# Shaping a minibinder against an archaeal DUF309 protein

Our target is a DUF309 domain-containing protein from Archaea: MPPSAQPLSADEEAALEEGCALFDEGKFWHAHESWEDLWNDLKRRSAASNEILLIQGLIQTAALLLHHQRKNRGGVEKQWAKLKPKLDGWTTAWGLDIATHFTVIQSYAEDAGEWTLRAEHHQLPRA

Our starting binder, and first lead, has 90 residues: QEEEEGLSAADREELRRLMNDFFDRFRRRRQEFAARAAASGEDEEEAEEAFRRAARDDFYDFLRRIRRRGGSPALIESFQEHYFLKIQFD

Structure prediction before any mutation:
């Protein structure tokens, strides 16, 4: 059974959406700042463990794409290994198509060494 | 570094000192929060959160100092990206 996420509060939803918009612009450092605020809020209100891991995994997808832009194979591989168990198994959450995002990120991980994909053109899939 | 071309030798040396001070403090804080959690039985997640907050404050202070010394937007972005890649989760 795929997991499901509880609805976010208005403030949490704003942090998620700001991070997604920045991610879509390829501003991965800035996206992580917004998503870190969401992560802190989830921890503060003791959200489910899989939701806390989910936002950590999303942040790590931004780090993976930044490593990919820098052609840092080791960084890409390390981030993939860490984020995979956090995102694998989700379908959708918080209005995002996590399964499709996971598949796209996997293609960037497999592209390490080839460097044919362009991370700045990646759009975070919505459900 | 691209911005070194537009800075005096004195300014470049000061920027290098600020960078070294920041990363030395970053490493010390990581060790201190980890040791405190281990010694007190504090929740590891709470210790990590406290470390990340302290490191973020230090990093913004560092960027402010770099800007004051004439650090370019490109240099600032380079430090931001480097810090992001350093502060990752397990």

The site is helical. The target offers a hydrophobic surface around Trp29, Ile59, Ala63 and Leu66, bordered by acidic Glu33, Glu36 and Asp37 and by basic Arg70, Lys82 and Lys86. The binder faces the acids with helix 3, lays Phe84 and Leu85 of helix 4 on the hydrophobic surface, and reaches the lysines with its terminal loop.

Every structure here, and every verdict on binding, is computed rather than measured.

## p.Tyr83Leu + p.Leu85Ala

We change the binder by p.Tyr83Leu + p.Leu85Ala. What follows for predicted binding is a large impairment. In helix 4, Tyr83 rests on target Trp29, and Leu85 on target Ala63, Leu66, His67 and Arg70. The candidate cannot be reliably placed, perhaps because both replacements offer less packing surface.

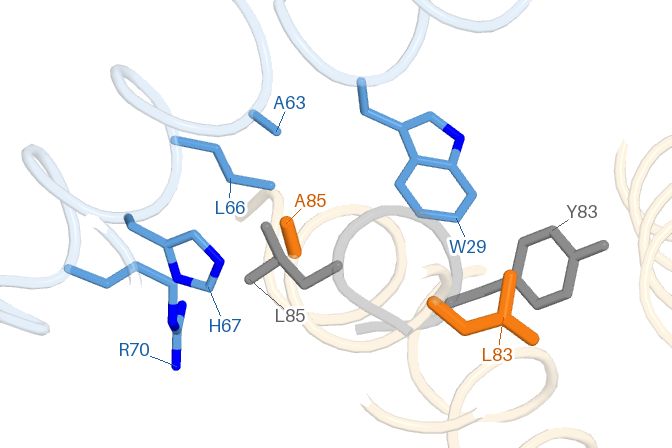
Mutations p.Tyr83Leu + p.Leu85Ala, old side chains gray and new ones orange, with target Trp29, Leu66 and His67 in blue. In every panel, a dashed line is a polar contact in that particular model; some don't hold up in repeat predictions, and the text doesn't count them.

## p.Asp90Met

Against the current lead, p.Asp90Met is predicted to underperform badly. The binder's terminal aspartate pairs with target Lys82 and makes a backbone hydrogen bond with target Lys86. With methionine, no dependable complex emerges, suggesting that negative charge suits this basic patch.

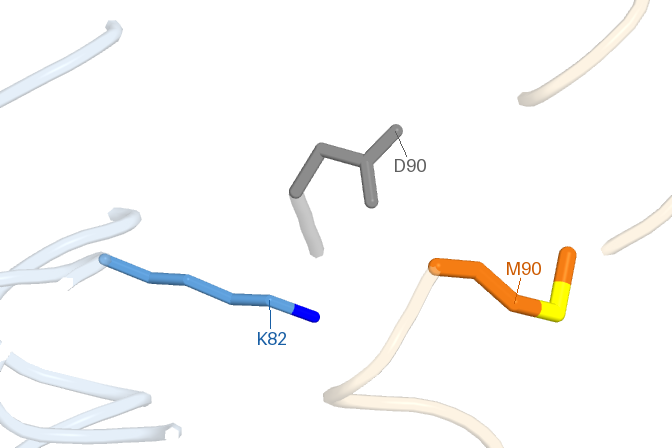
Mutation p.Asp90Met, overlaid on the earlier pose, with target Lys82.

## p.Glu45Asp + p.Phe59Tyr + p.Glu81Gln + p.Leu85Val

Assuming the binder acquires p.Glu45Asp + p.Phe59Tyr + p.Glu81Gln + p.Leu85Val, the modelled complex is far less stable. In helix 3, Glu45 touches target Lys43 and Phe59 touches target Trp29. In helix 4, Glu81 gives up the charge that pairs with target Arg70, and Leu85 shortens. The new arrangement is uncertain, and we cannot apportion blame.

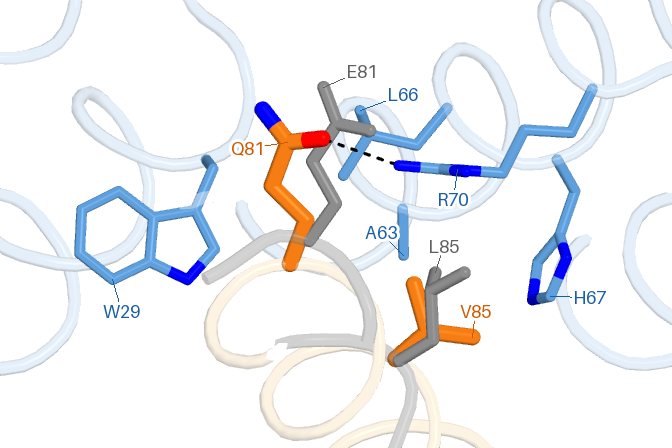
Mutations p.Glu81Gln + p.Leu85Val with target Leu66, His67 and Arg70.

## p.Tyr60His

We change the binder by p.Tyr60His, and predicted binding is enhanced. This smaller helix 3 ring keeps the hydrogen bond to target Glu33. Elsewhere, binder Glu49 gains a salt bridge to target Lys43, and binder Arg56 bonds to the backbone of target Glu33. Binder Gln88 leaves target Ala63, and binder Asp90 loses its salt bridge. Histidine may let helix 3 settle better. This becomes the current lead.

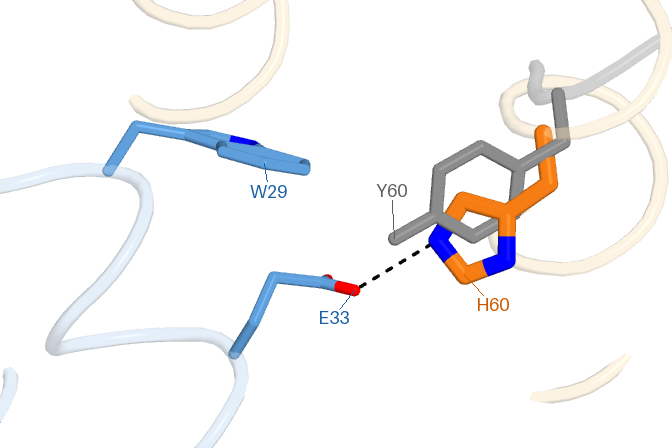
Mutation p.Tyr60His with target Trp29 and Glu33.

## p.Leu85Asn

Set against the current lead, p.Leu85Asn falls far behind in predicted binding. Leucine covers target Leu66, His67 and Arg70, whereas the asparagine candidate finds no convincing fit. A polar amide probably makes a poor substitute on this surface.

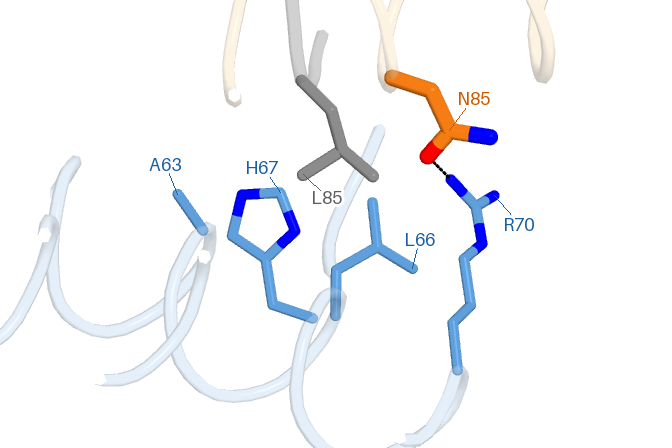
Mutation p.Leu85Asn with target Leu66, His67 and Arg70.

## p.Tyr83Gln

If the binder acquires p.Tyr83Gln, the complex is expected to be much less stable. Tyrosine only grazes target Trp29, yet glutamine leaves the binder's placement in doubt. The contacts do not explain so large an effect.

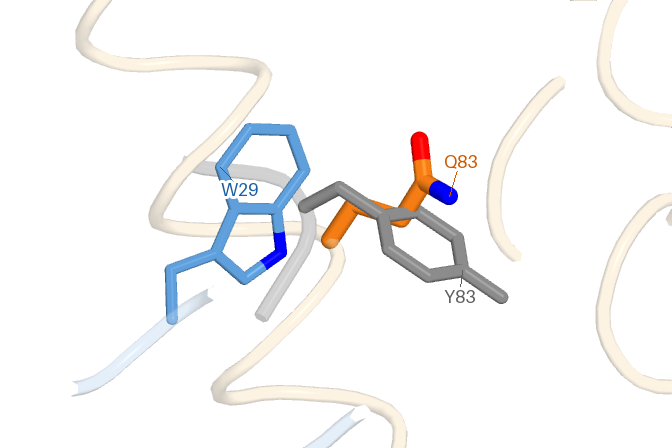
Mutation p.Tyr83Gln with target Trp29.

## p.Arg56Trp + p.Leu85Asn + p.Gln88His + p.Phe89Met

Now the binder carries p.Arg56Trp + p.Leu85Asn + p.Gln88His + p.Phe89Met. Predicted binding drops sharply. Tryptophan cannot reproduce Arg56's salt bridges to target Glu33 and Asp37. In the lead's loop, Gln88 bonds to target Gln79, and Phe89 lies against target Trp39, Gln56 and Ile59. The new contacts are unresolved, as with p.Leu85Asn alone, so we learn little about the other mutations.

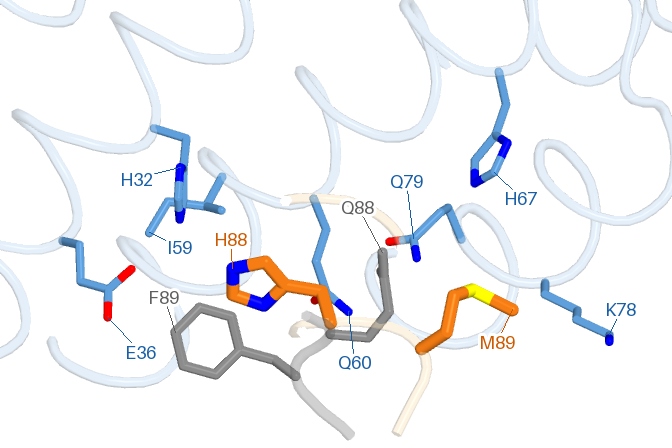
Mutations p.Gln88His + p.Phe89Met, overlaid on the earlier pose, with target Ile59, Gln60 and Gln79.

## p.Ala74Glu + p.Phe89Arg

The pair p.Ala74Glu + p.Phe89Arg is computed to trail the current lead by a wide margin. Position 74, in helix 4, makes no lasting target contact either way. Arg89 abandons phenylalanine's packing and merely brushes target Lys82, a like charge. The loop mutation is the likelier cause, though it is not isolated.

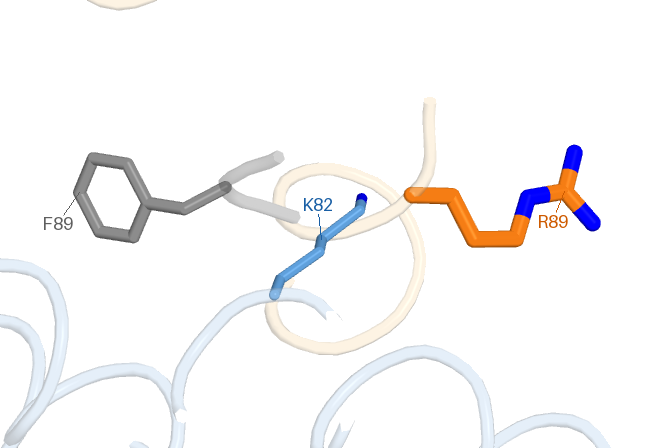
Mutation p.Phe89Arg with target Lys82, the old binder overlaid on the new pose.

## p.Arg52Tyr + p.Arg56Glu + p.Gln80Leu + p.Phe89Ser

Given p.Arg52Tyr + p.Arg56Glu + p.Gln80Leu + p.Phe89Ser, the modelled complex is far less stable. The two helix 3 arginines pair with the target's acids, which glutamate would probably repel. Gln80's contact with target Trp29 and Phe89's aromatic packing are also at stake. No trustworthy geometry emerges, and the effects cannot be separated.

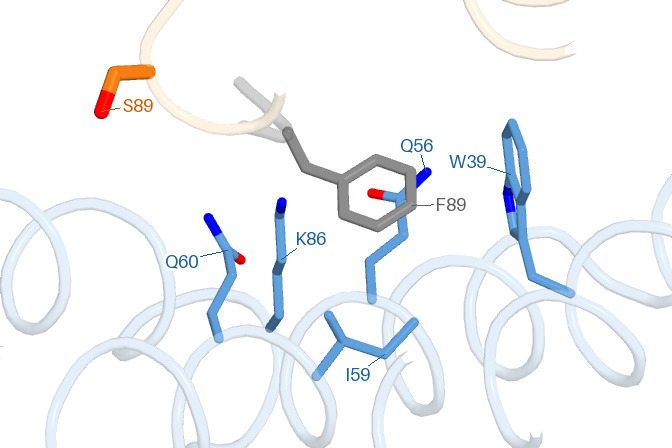
Mutation p.Phe89Ser, overlaid on the earlier pose, with target Trp39, Gln56 and Ile59.

## p.Gln80Val

We change the binder by p.Gln80Val. A large predicted impairment follows. Gln80, in helix 4, leans on target Trp29 and shares a backbone hydrogen bond with it. Valine yields no reliable placement, possibly because it is short, branched and less comfortable in a helix.

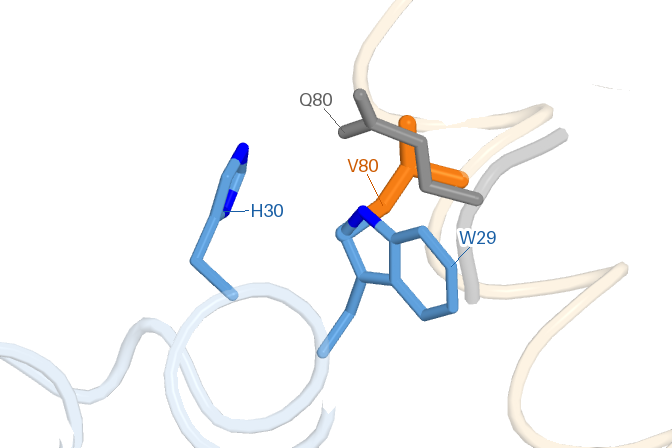
Mutation p.Gln80Val with target Trp29 and His30.

## p.Arg56Val + p.Ser78Pro + p.Leu85Tyr + p.Ile87Ala

Beside the current lead, p.Arg56Val + p.Ser78Pro + p.Leu85Tyr + p.Ile87Ala is predicted to fare far worse. Binder Ser78 and Ile87 only skim target Arg70 and His32, respectively, but proline may disturb helix 4. Valine removes the charge facing the target's acids, and tyrosine may crowd leucine's place. With the complex unresolved, these remain guesses.

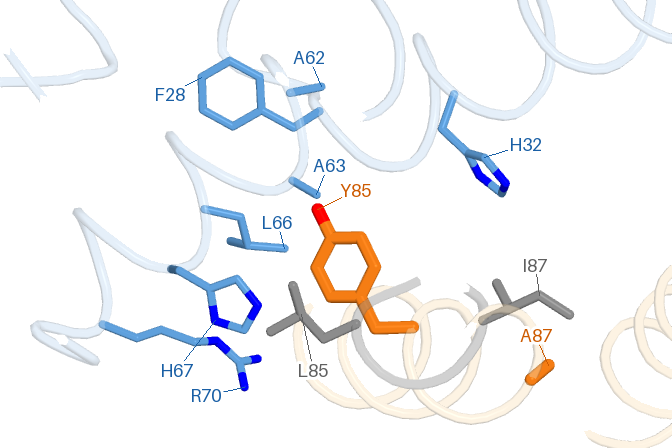
Mutations p.Leu85Tyr + p.Ile87Ala, overlaid on the earlier pose, with target His32, Leu66 and His67.

## p.Gln80Phe + p.Glu81Ile

Assuming the binder acquires p.Gln80Phe + p.Glu81Ile, the computed complex is much less stable. Two polar residues, facing target Trp29 and Arg70, turn hydrophobic, and no clear binding mode remains. Losing Glu81's salt bridge may contribute.

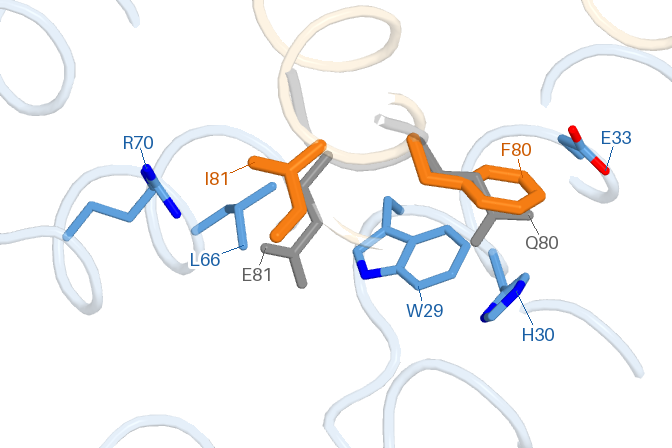
Mutations p.Gln80Phe + p.Glu81Ile with target Trp29, Leu66 and Arg70.

## p.Phe89Thr

Here the change is p.Phe89Thr, and predicted binding suffers greatly. Instead of packing against target Trp39, Gln56 and Ile59, threonine bonds to target His67 and touches target Lys78. Binder Gln88 gains contacts, but binder Phe84 loses target Ile59. That patch seems to need a large hydrophobic group.

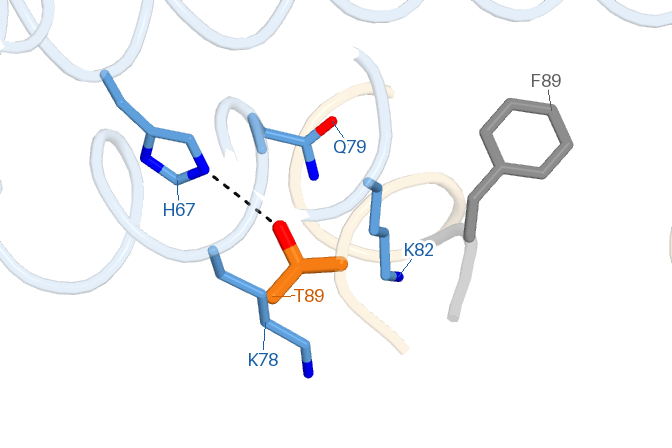
Mutation p.Phe89Thr with target His67 and Lys78, the old binder overlaid on the new pose.

## p.Gln80Asn + p.Leu85Ile + p.Gln88Asn + p.Asp90Asn

In the predictions, p.Gln80Asn + p.Leu85Ile + p.Gln88Asn + p.Asp90Asn stands far below the current lead. The amides facing target Trp29 and Gln79 shorten, the side chain on target Leu66 changes shape, and the aspartate beside target Lys86 turns neutral. Each mutation looks conservative, yet together they leave no credible fit.

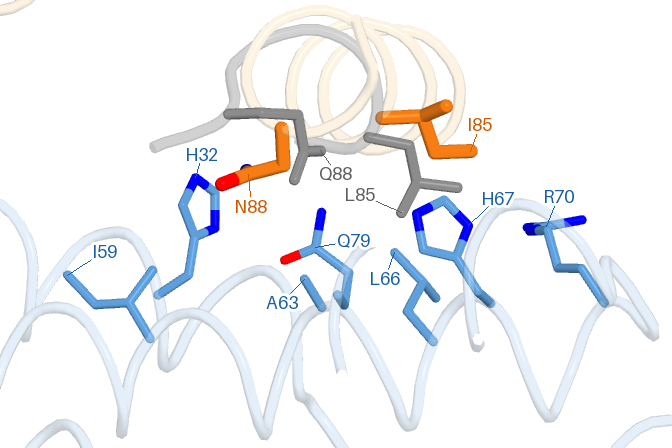
Mutations p.Leu85Ile + p.Gln88Asn with target Leu66, His67 and Gln79.

## p.Gln80Lys + p.Gln88Tyr

If the binder acquires p.Gln80Lys + p.Gln88Tyr, the complex is predicted to be more stable. Lys80, long and flexible like glutamine, stays on target Trp29 and reaches target His30. Where Gln88 bonded only to target Gln79, Tyr88 lies against target Ile59, Gln60 and Ala63, hydrogen-bonds to target Glu36, and makes backbone bonds with target His67 and Gln79.

Notice that the binder shifts. Its Phe89 moves toward target His67 and Lys78, its Glu45 pairs with target Lys86, and its Arg56 replaces its Arg52 at target Glu36. Tyrosine's ring and hydroxyl plausibly suit this mixed surface, though neither mutation is tested alone. Both enter the current lead.

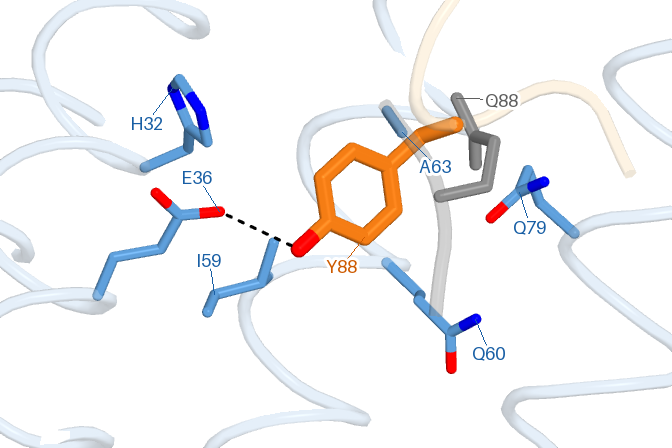
Mutation p.Gln88Tyr with target Glu36, Ile59, Gln60 and Ala63.

## p.Gly6Arg + p.Glu49Asp + p.Phe79Leu + p.Phe89Arg

We change the binder by p.Gly6Arg + p.Glu49Asp + p.Phe79Leu + p.Phe89Arg. What follows is a predicted enhancement. Positions 6, in helix 1, and 79, in helix 4, have no persistent target contact before or after. Binder Asp49 keeps target Trp39 and Gln56 but loses target Lys43, while binder Glu45 gains a salt bridge to target Lys82. Arg89 sheds phenylalanine's packing but retains the backbone bond with target Gln79.

Why is arginine tolerated now? Probably because binder Tyr88 already covers target Ile59. The contacts do not clearly explain the gain itself, and all four mutations carry forward.

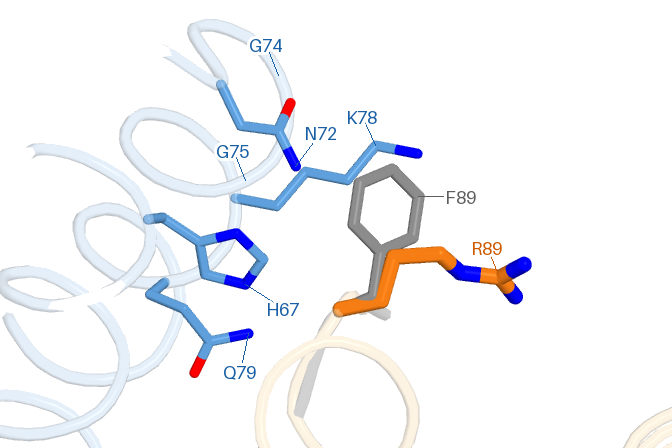
Mutation p.Phe89Arg with target His67, Lys78 and Gln79.

## What this target wants

The best design combines p.Gly6Arg + p.Glu49Asp + p.Tyr60His + p.Phe79Leu + p.Gln80Lys + p.Gln88Tyr + p.Phe89Arg. Its interface is confidently modelled, and its predicted binding far exceeds that of the start.

Its sequence is: QEEEERLSAADREELRRLMNDFFDRFRRRRQEFAARAAASGEDEEEAEDAFRRAARDDFHDFLRRIRRRGGSPALIESLKEHYFLKIYRD

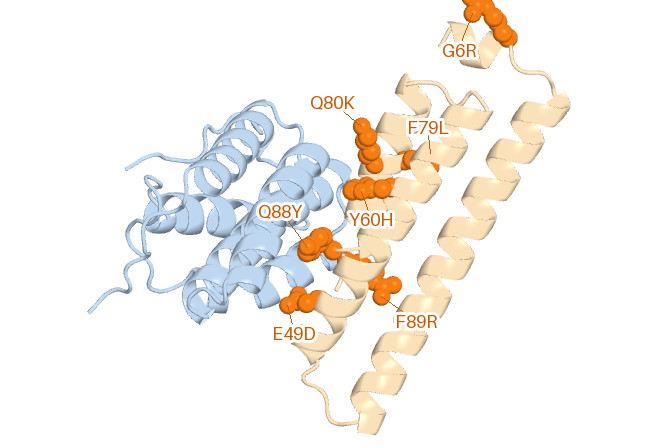
The final complex, target pale blue and binder pale orange, with side chains that differ from the start as orange spheres.

In helix 3, the predictions favor Arg56 against the target's acids, His60 bonding to target Glu33, and Glu45 near the target's lysines. In helix 4, they favor hydrophobic Phe84, never varied here, and Leu85, flanked by a long polar side chain at 80 and by Glu81 facing target Arg70. In the loop, they favor an acidic residue 90 and an aromatic ring on target Ile59, supplied in the best design by Tyr88.

They argue against a small polar residue at binder position 85, valine at 80, replacing Tyr83, and removing the ring at 89 before another takes over its job.